Interviewer: A phenylalanine on a loop stands out at this mostly helical site on a Vibrio type III secretion protein.

The target is: MKAEINKSWVRFCCFPWELGHNSWYPDWMKELETPDLEVLSQLYITELSHYFGLTHPNVFSPPPLLVDYIHTRYTQPEKFDALSEQVLFQRSSYEMKSIESDWAFSFSKGLPSGLLLQACPEPQTALNHLTAYWLQTRFPVFWSHTRLLLPKAAAESPLPSTLSFCDKKINLFFLSLIKKVSTCYEYNR

The starting minibinder is: GRRSRRRRLRRAFRRLKGAFGGSSPEEIRRRRAERKRYRQRLIQQARAQGNDEWVEALMEALR

Computed backbone of the complex, before any changes:
Amino acid sequence: MKAEINKSWVRFCCFPWELGHNSWYPDWMKELETPDLEVLSQLYITELSHYFGLTHPNVFSPPPLLVDYIHTRYTQPEKFDALSEQVLFQRSSYEMKSIESDWAFSFSKGLPSGLLLQACPEPQTALNHLTAYWLQTRFPVFWSHTRLLLPKAAAESPLPSTLSFCDKKINLFFLSLIKKVSTCYEYNR
Amino acid sequence: GRRSRRRRLRRAFRRLKGAFGGSSPEEIRRRRAERKRYRQRLIQQARAQGNDEWVEALMEALR
């Protein structure tokens, strides 16, 4: 439902660290369970925003694809990651339905998976770097927020410039994955 | 349980205060006032664009 997608987006804009990768956290923050982190986020929103280096983008004209991506990260992160790995690398640590596996195999053709694995042999690391490249190049205004979703190393070490990817194909890859996960979510709602 | 959760929260609160400011009653009031001004600024921006859906989402997210 669109109302829940809007809530995910607003929550991410205000408290992106709550969805953030553990590698960005100071040690005391790593020990917090989600409800405790939410209490502190409310009390210290301005200080935490400064600590994490957030800029203040216009949250009221969001790119629709980014909003859908963020919603997927809140609702179905494991499925998104599993499909992403299956499409790019024909590997999954997560058991998938046969229909989803067939879709991933058919879609995987034409993606630069071999070049990516040559630069980053670990599939999860490679996916993190590709995601960082996509978020930073496609949605640069929101990079101060979206970088927190990734391991700090991936966000701070971009892919080598000698790797040349078609930005349209990368964008289509993420668009197709987000649509696949969102369609299943909305249908089963 | 609840005692362990409260102890972890107090520890995190002490470390956050050490990093970002004091714990006096006046500092607590100032921090709450700053948070309320931040909240109102975002709500005003959403209202200026005529977006009631964003206003409701902001009021739910920022308590």
């Amino acid at each position: 439902m669109k109302a829940e997608i809007n809530k995910s987006w607003v929550r991410f804009c205000c408290f992106p660290w709550e969805l953030g990768h553990n590698s960005w956290y100071p040690d005391w923050m790593k020990e917090l369970e989600t409800p405790d982190l939410e209490v502190l986020s409310q009390l210290y929103i301005t200080e935490l925003s400064h600590y994490f280096g957030l800029t203040h983008p216009n949250v009221f004209s969001p790119p629709p694809l980014l909003v859908d991506y963020i919603h997927t990260r809140y609702t179905q992160p494991e499925k998104f990651d599993a499909l992403s790995e299956q499409v790019l690398f024909q590997r999954s640590s997560y058991e998938m339905k046969s229909i989803e596996s067939d879709w991933a195999f058919s879609f995987s053709k034409g993606l630069p998976s071999g070049l990516l694995l040559q630069a980053c042999p670990e599939p999860q690391t490679a996916l993190n770097h590709l995601t960082a490249y996509w978020l930073q190049t496609r949605f640069p205004v929101f990079w101060s927020h979206t970088r927190l979703l990734l391991p700090k190393a991936a966000a701070e070490s971009p892919l080598p410039s000698t790797l040349s990817f078609c930005d349209k194909k990368i964008n289509l890859f993420f668009l197709s994955l987000i649509k696949k996960v969102s369609t299943c979510y909305e249908y089963n709602r | 349980g609840r005692r362990s959760r409260r102890r972890r929260l107090r520890r995190a609160f002490r470390r956050l205060k050490g990093a970002f400011g004091g714990s006096s009653p006046e500092e607590i009031r100032r921090r709450r006032a700053e948070r309320k001004r931040y909240r109102q600024r975002l709500i005003q921006q959403a209202r200026a664009q005529g977006n009631d859906e964003w206003v409701e989402a902001l009021m739910e997210a920022l308590r």

Designer: All the structures and binding effects here are computed predictions, not measurements.

Interviewer: The first step is R5Q+A61D. Binder R5 forms a salt bridge with target D36, and A61's backbone hydrogen-bonds to target Q42. What happens to binding?

Designer: It likely goes down. Q5 keeps only a hydrogen bond to D36, while D61 gains a salt bridge with target R11. Either swap could be responsible, and the start remains the working design.

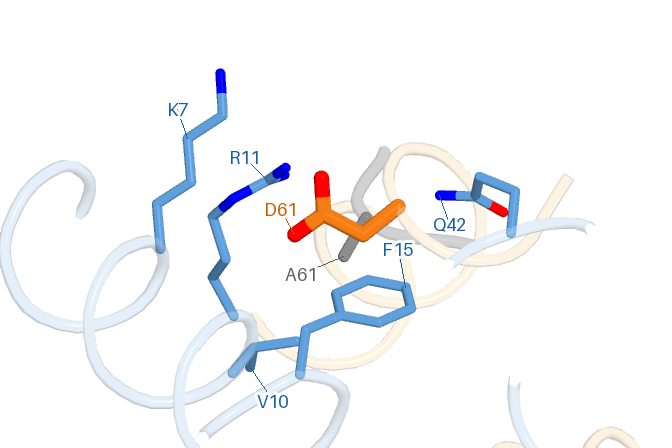
A61D near target R11 and Q42, with the old side chain gray, the new one orange and target residues blue. These views use one predicted model apiece and draw its polar contacts as dashes; the description keeps to bonds found in a majority of the models.

Interviewer: Binder R8 pairs with target E33. Is R8K neutral for binding?

Designer: Yes, it's predicted neutral, so R8 stays. Lysine finds no lasting contact, suggesting that this salt bridge contributes little.

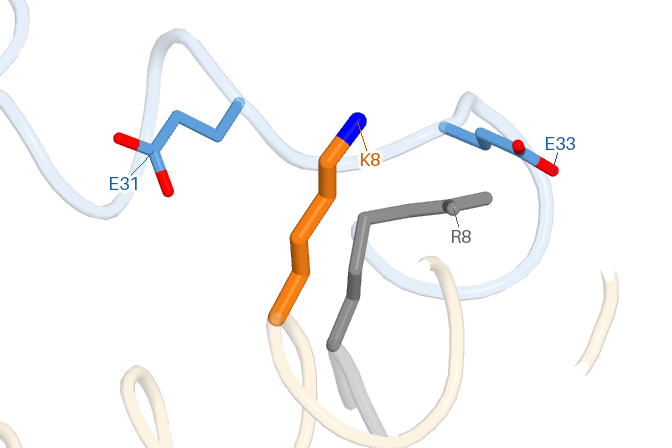
R8K near target E31 and E33.

Interviewer: Binder A61 meets target Q42 through its backbone. Could A61L weaken the interaction?

Designer: Unlikely; it should stay similar. Leucine keeps that bond and reaches target V10, R11, C14 and F15, but the added contact brings no apparent benefit. Alanine stays.

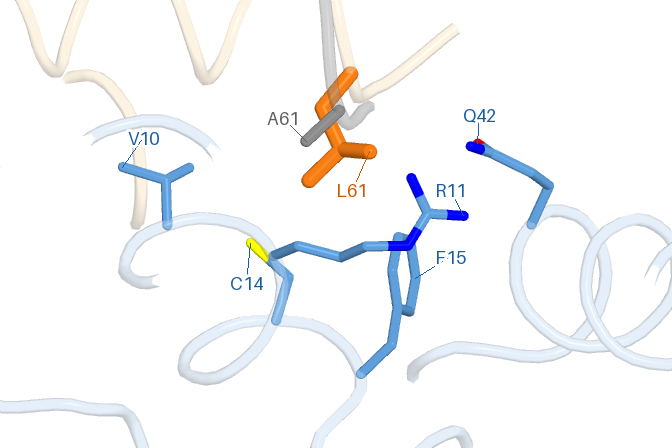
A61L among target V10, R11, C14, F15 and Q42.

Interviewer: R15K+A61L repeats that swap and changes binder R15, which rests on target W28. Will it bind worse?

Designer: No, about equally in the predictions, so neither is kept. K15 still meets W28 and L61 makes the same contacts again. Lysine seems an adequate substitute in this setting.

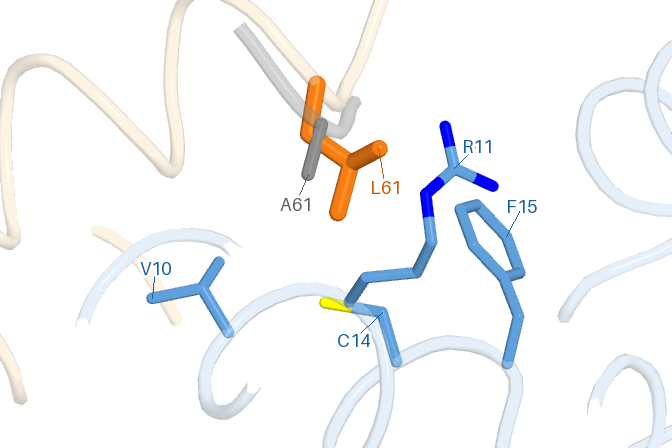
A61L beside target V10, R11, C14 and F15.

Interviewer: Binder R31 lies against target Y44 and forms a salt bridge with E47. Suppose I claim R31A binds better. Agree or disagree?

Designer: Agree, it's predicted to, and it becomes the working design. Alanine keeps the Y44 contact and gives up E47. Perhaps fitting a long side chain here costs more than the charge pair repays.

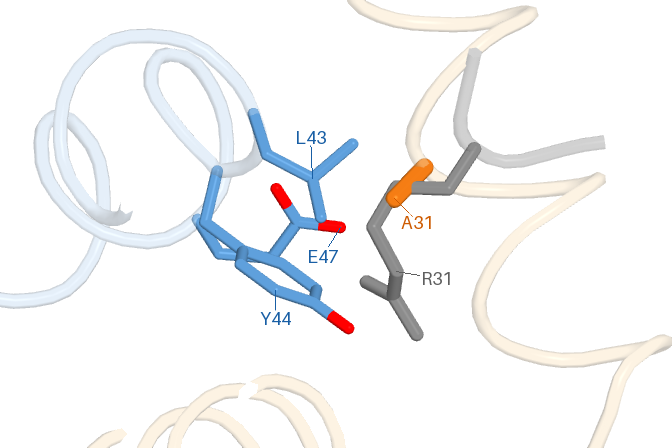
R31A near target L43, Y44 and E47.

Interviewer: Binder W54 touches target N6, W9, V10, P62 and that loop phenylalanine, F60. Should I worry about W54L?

Designer: No, it's expected to leave binding alone, though it isn't adopted. Of those partners, leucine keeps only F60. The contacts don't explain this tolerance.

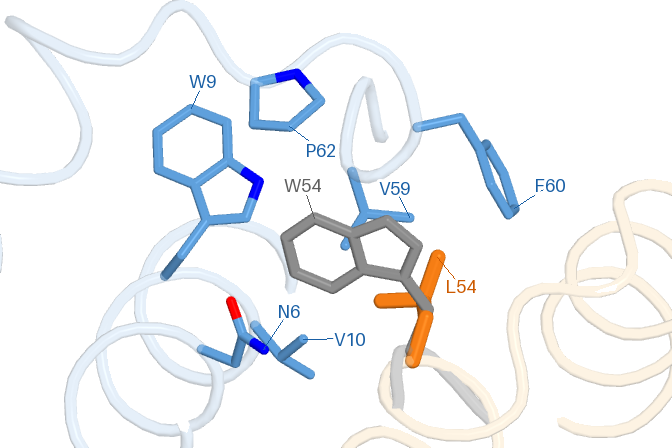
W54L among target N6, W9, V10, F60 and P62.

Interviewer: Binder Q49 also touches target F60, alongside W54. What happens with Q49F+W54N?

Designer: Binding likely drops sharply, and the pair is discarded. No reliable pose emerges, so there are no contacts to interpret. Small, polar asparagine may suit this largely nonpolar patch poorly, but Q49F could also be responsible.

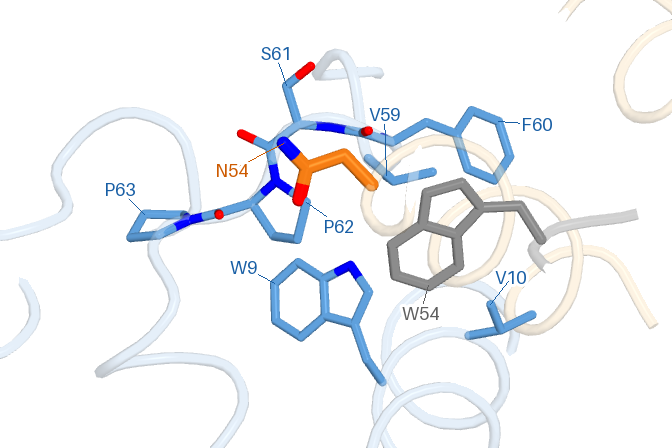
W54N laid onto the earlier design's pose, near target W9, V10, F60 and P62.

Interviewer: Binder L16 sits against target W28, L40, Y44 and L48, and Q49 against target F60. Is L16M+Q49E neutral?

Designer: No, it's predicted to help, and both swaps carry forward. M16 keeps all those partners except L48, and E49 stays on F60. Binder R8 now also lies along target P35 and V39. Flexible methionine may settle better between the aromatic rings, but neither swap can be credited alone.

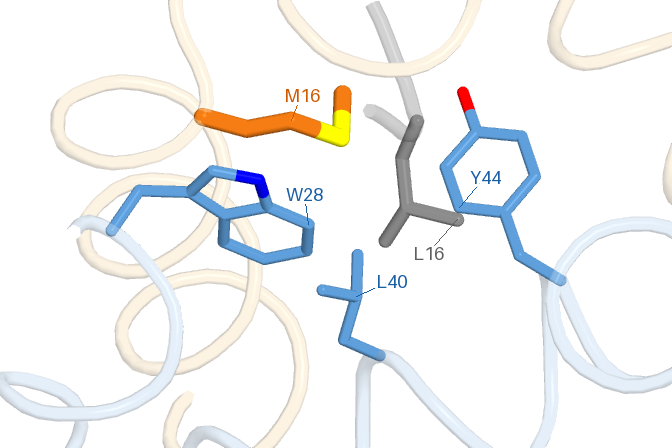
L16M near target W28, L40 and Y44, with the old binder laid onto the new pose.

Interviewer: Binder Y38 rests on target I45 and T46. Could Y38F weaken binding?

Designer: Unlikely; it should change little. Phenylalanine keeps both contacts, so the hydroxyl looks dispensable. The working design retains Y38.

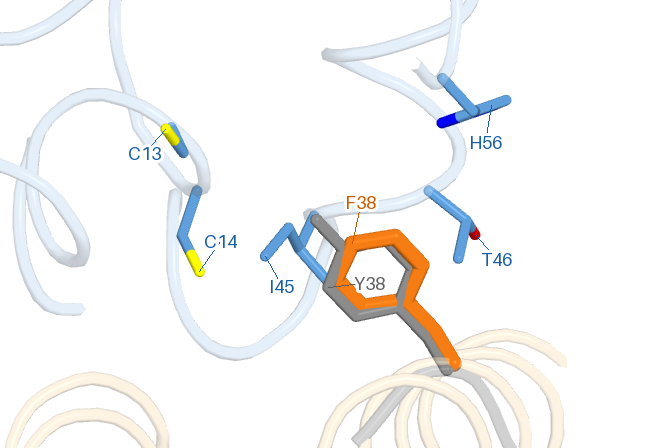
Y38F near target I45, T46 and H56.

Interviewer: Binder E49 leans on target F60. Is E49D going to bind worse?

Designer: Yes, the prediction is far worse, so E49 stays. Aspartate makes no steady contact and the pose shifts. With the charge unchanged, the likely problem is reach: the side chain is one carbon shorter.

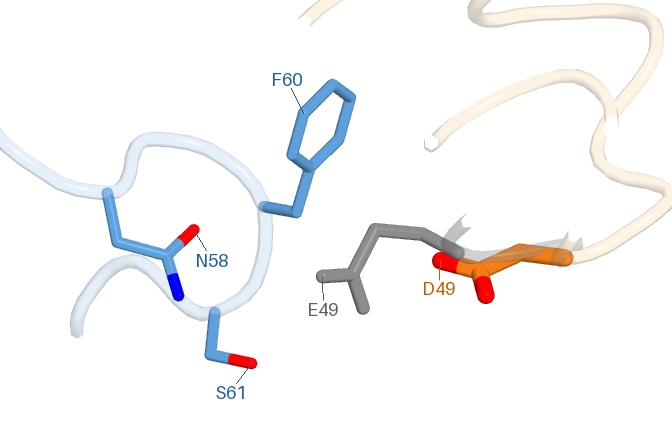
E49D near target N58, F60 and S61.

Interviewer: Binder A31 now touches target L43 and Y44. Would you agree that A31L binds better?

Designer: I disagree; it's computed to bind much worse and is dropped. Leucine contacts target Y44 and E47, as arginine did, and binder R5 and R8 lose target V39. Bulk here may keep the helices from seating closely.

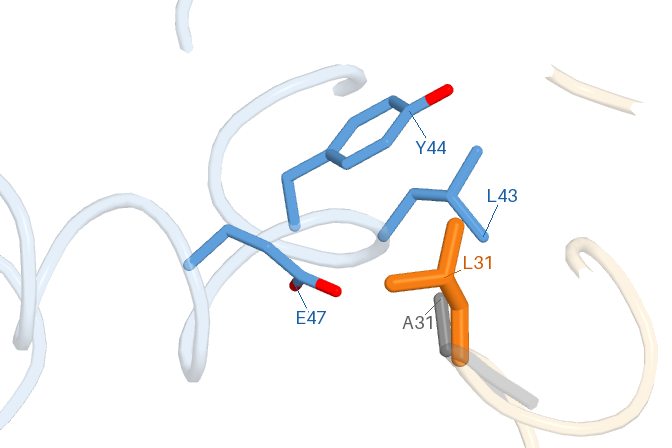
A31L beside target L43, Y44 and E47.

Interviewer: Binder F13 nestles against target L40, L43 and Y44. Should F13Y concern me?

Designer: Yes, binding is predicted to worsen, so F13 stays. Tyrosine loses L43. Its hydroxyl probably fits poorly among these hydrophobic side chains, since burying a polar group without a partner is costly.

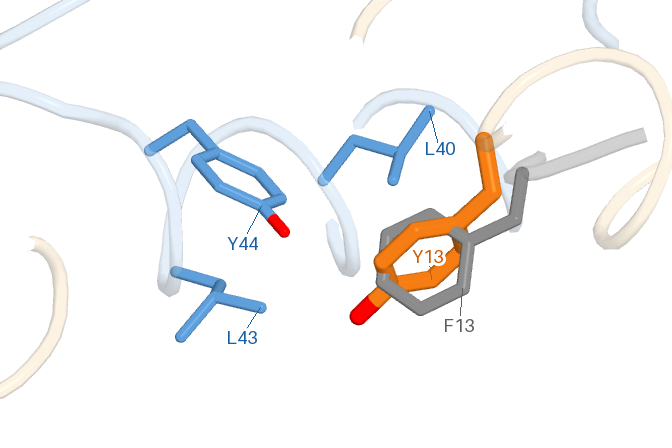
F13Y near target L40, L43 and Y44.

Interviewer: Binder R15 now pairs with target E31 and touches L32. What happens with R15K alone?

Designer: Binding likely goes up, and K15 joins the working design. Lysine keeps both interactions and also lies against E31. This swap showed no benefit alongside A61L, when the position faced target W28, so its value seems to depend on the surroundings.

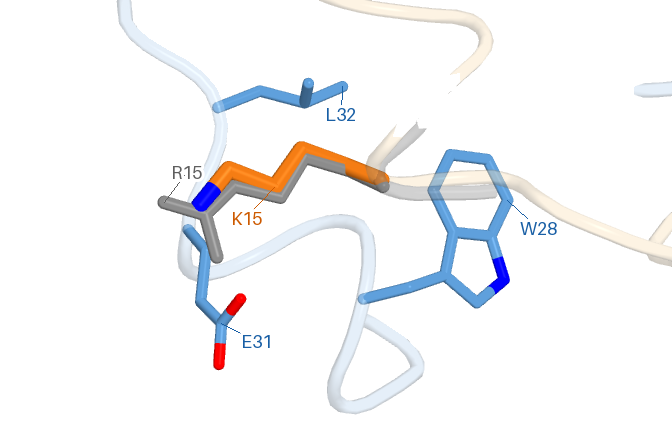
R15K near target W28, E31 and L32.

Interviewer: Binder W54 spans the target patch from N6 to P62 and hydrogen-bonds to F60's backbone, while A57 touches target K7 and V10. Is W54L+A57L neutral?

Designer: No, it's predicted to be very detrimental, and neither is kept. L54 holds only N6 and W9, losing the loop, while L57 adds N6. W54L was tolerated earlier, so the cause could be A57L, the combination or the changed working design.

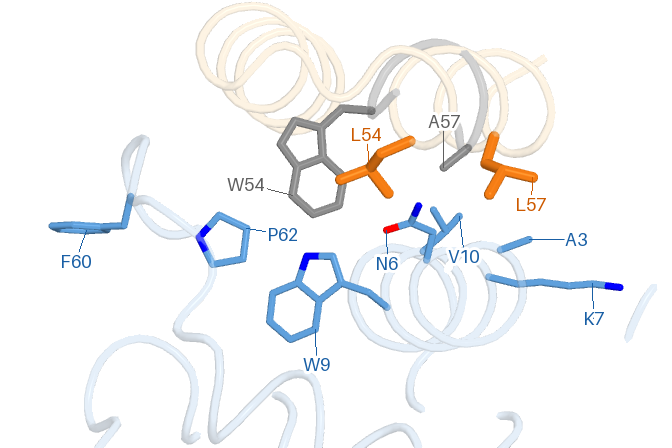
W54L+A57L among target N6, K7, W9, V10 and F60.

Interviewer: Binder L62, near the chain's end, contacts target C14 and F15. Could L62V weaken the interaction?

Designer: Yes, it likely weakens it greatly, so L62 stays. Valine trades F15 for target I45 and the binder shifts. The shorter, beta-branched side chain may be unable to reach the ring.

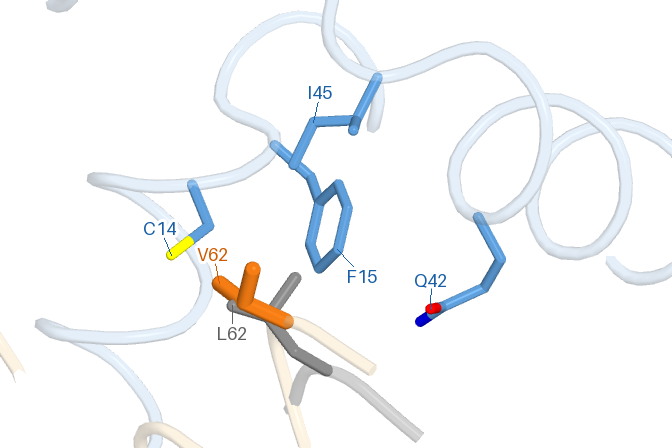
L62V near target C14, F15 and I45.

Interviewer: With K15 in place, binder F13 still meets target L40, L43 and Y44. Does F13Y bind worse here?

Designer: Yes, far worse by prediction, and it's dropped again. Tyrosine once more loses L43, and binder R8 slips off target P35 and V39. The repeat supports the idea that the hydroxyl disturbs this patch.

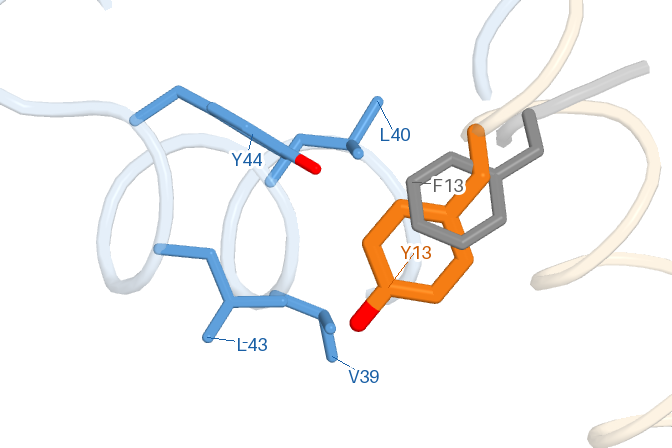
F13Y among target V39, L40, L43 and Y44.

Interviewer: Binder I28 sits on target L43. Say I claim I28L binds better. Do you agree?

Designer: No, modelled binding is worse, so I28 stays. Leucine only grazes target L43 and Y44. The two side chains are the same size, so where they branch probably matters.

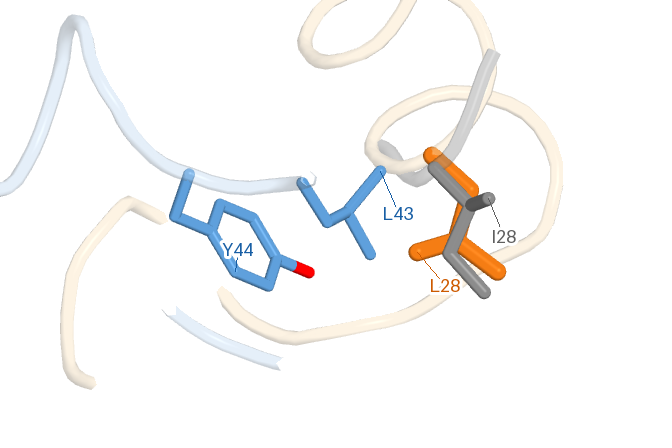
I28L near target L43 and Y44.

Interviewer: Binder F20 contacts target W28, Y44, E47, L48 and Y51, and L62 contacts target C14 and F15. Should I worry about F20Y+L62M?

Designer: Yes, binding is predicted to worsen greatly, and both are rejected. Y20 keeps only E47, while M62 trades F15 for target I45, as valine did. Both lose aromatic partners, so either could account for the drop.

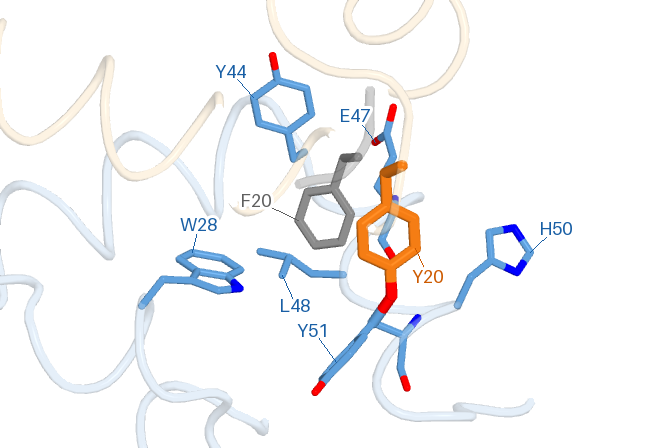
F20Y among target W28, Y44, E47, L48 and Y51.

Interviewer: Which design comes out best overall?

Designer: The one carrying R15K+L16M+R31A+Q49E. It's predicted to bind far better than the start, with a confidently modelled interface.

Its sequence is: GRRSRRRRLRRAFRKMKGAFGGSSPEEIRRARAERKRYRQRLIQQARAEGNDEWVEALMEALR

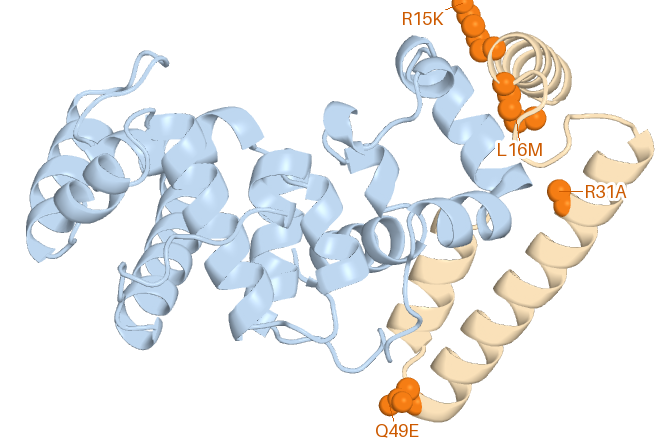
The final complex, with the target pale blue, the binder pale orange and side chains that differ from the start as orange spheres.

Interviewer: So what does this target want from a binder?

Designer: The predictions favor a hydrophobic center, with binder F13, M16 and F20 covering target W28, L40, L43 and Y44. Beside it they prefer isoleucine at binder position 28 and a small alanine at 31, and at the edge, lysine at 15 paired with target E31.

Around target F60, they favor a side chain at binder position 49 long enough to reach the ring. Binder W54 makes broad contact there, although leucine was tolerated once. Binder L62 suits target C14 and F15, and either tyrosine or phenylalanine serves at 38.

They argue against a hydroxyl at binder position 13, bulk at 31 and shortening 49 or 62. Tyrosine at 20, asparagine at 54 and leucine at 57 are suspect, but appear only in paired swaps. Extra contacts or salt bridges don't ensure better predicted binding here; side-chain shape seems to matter more.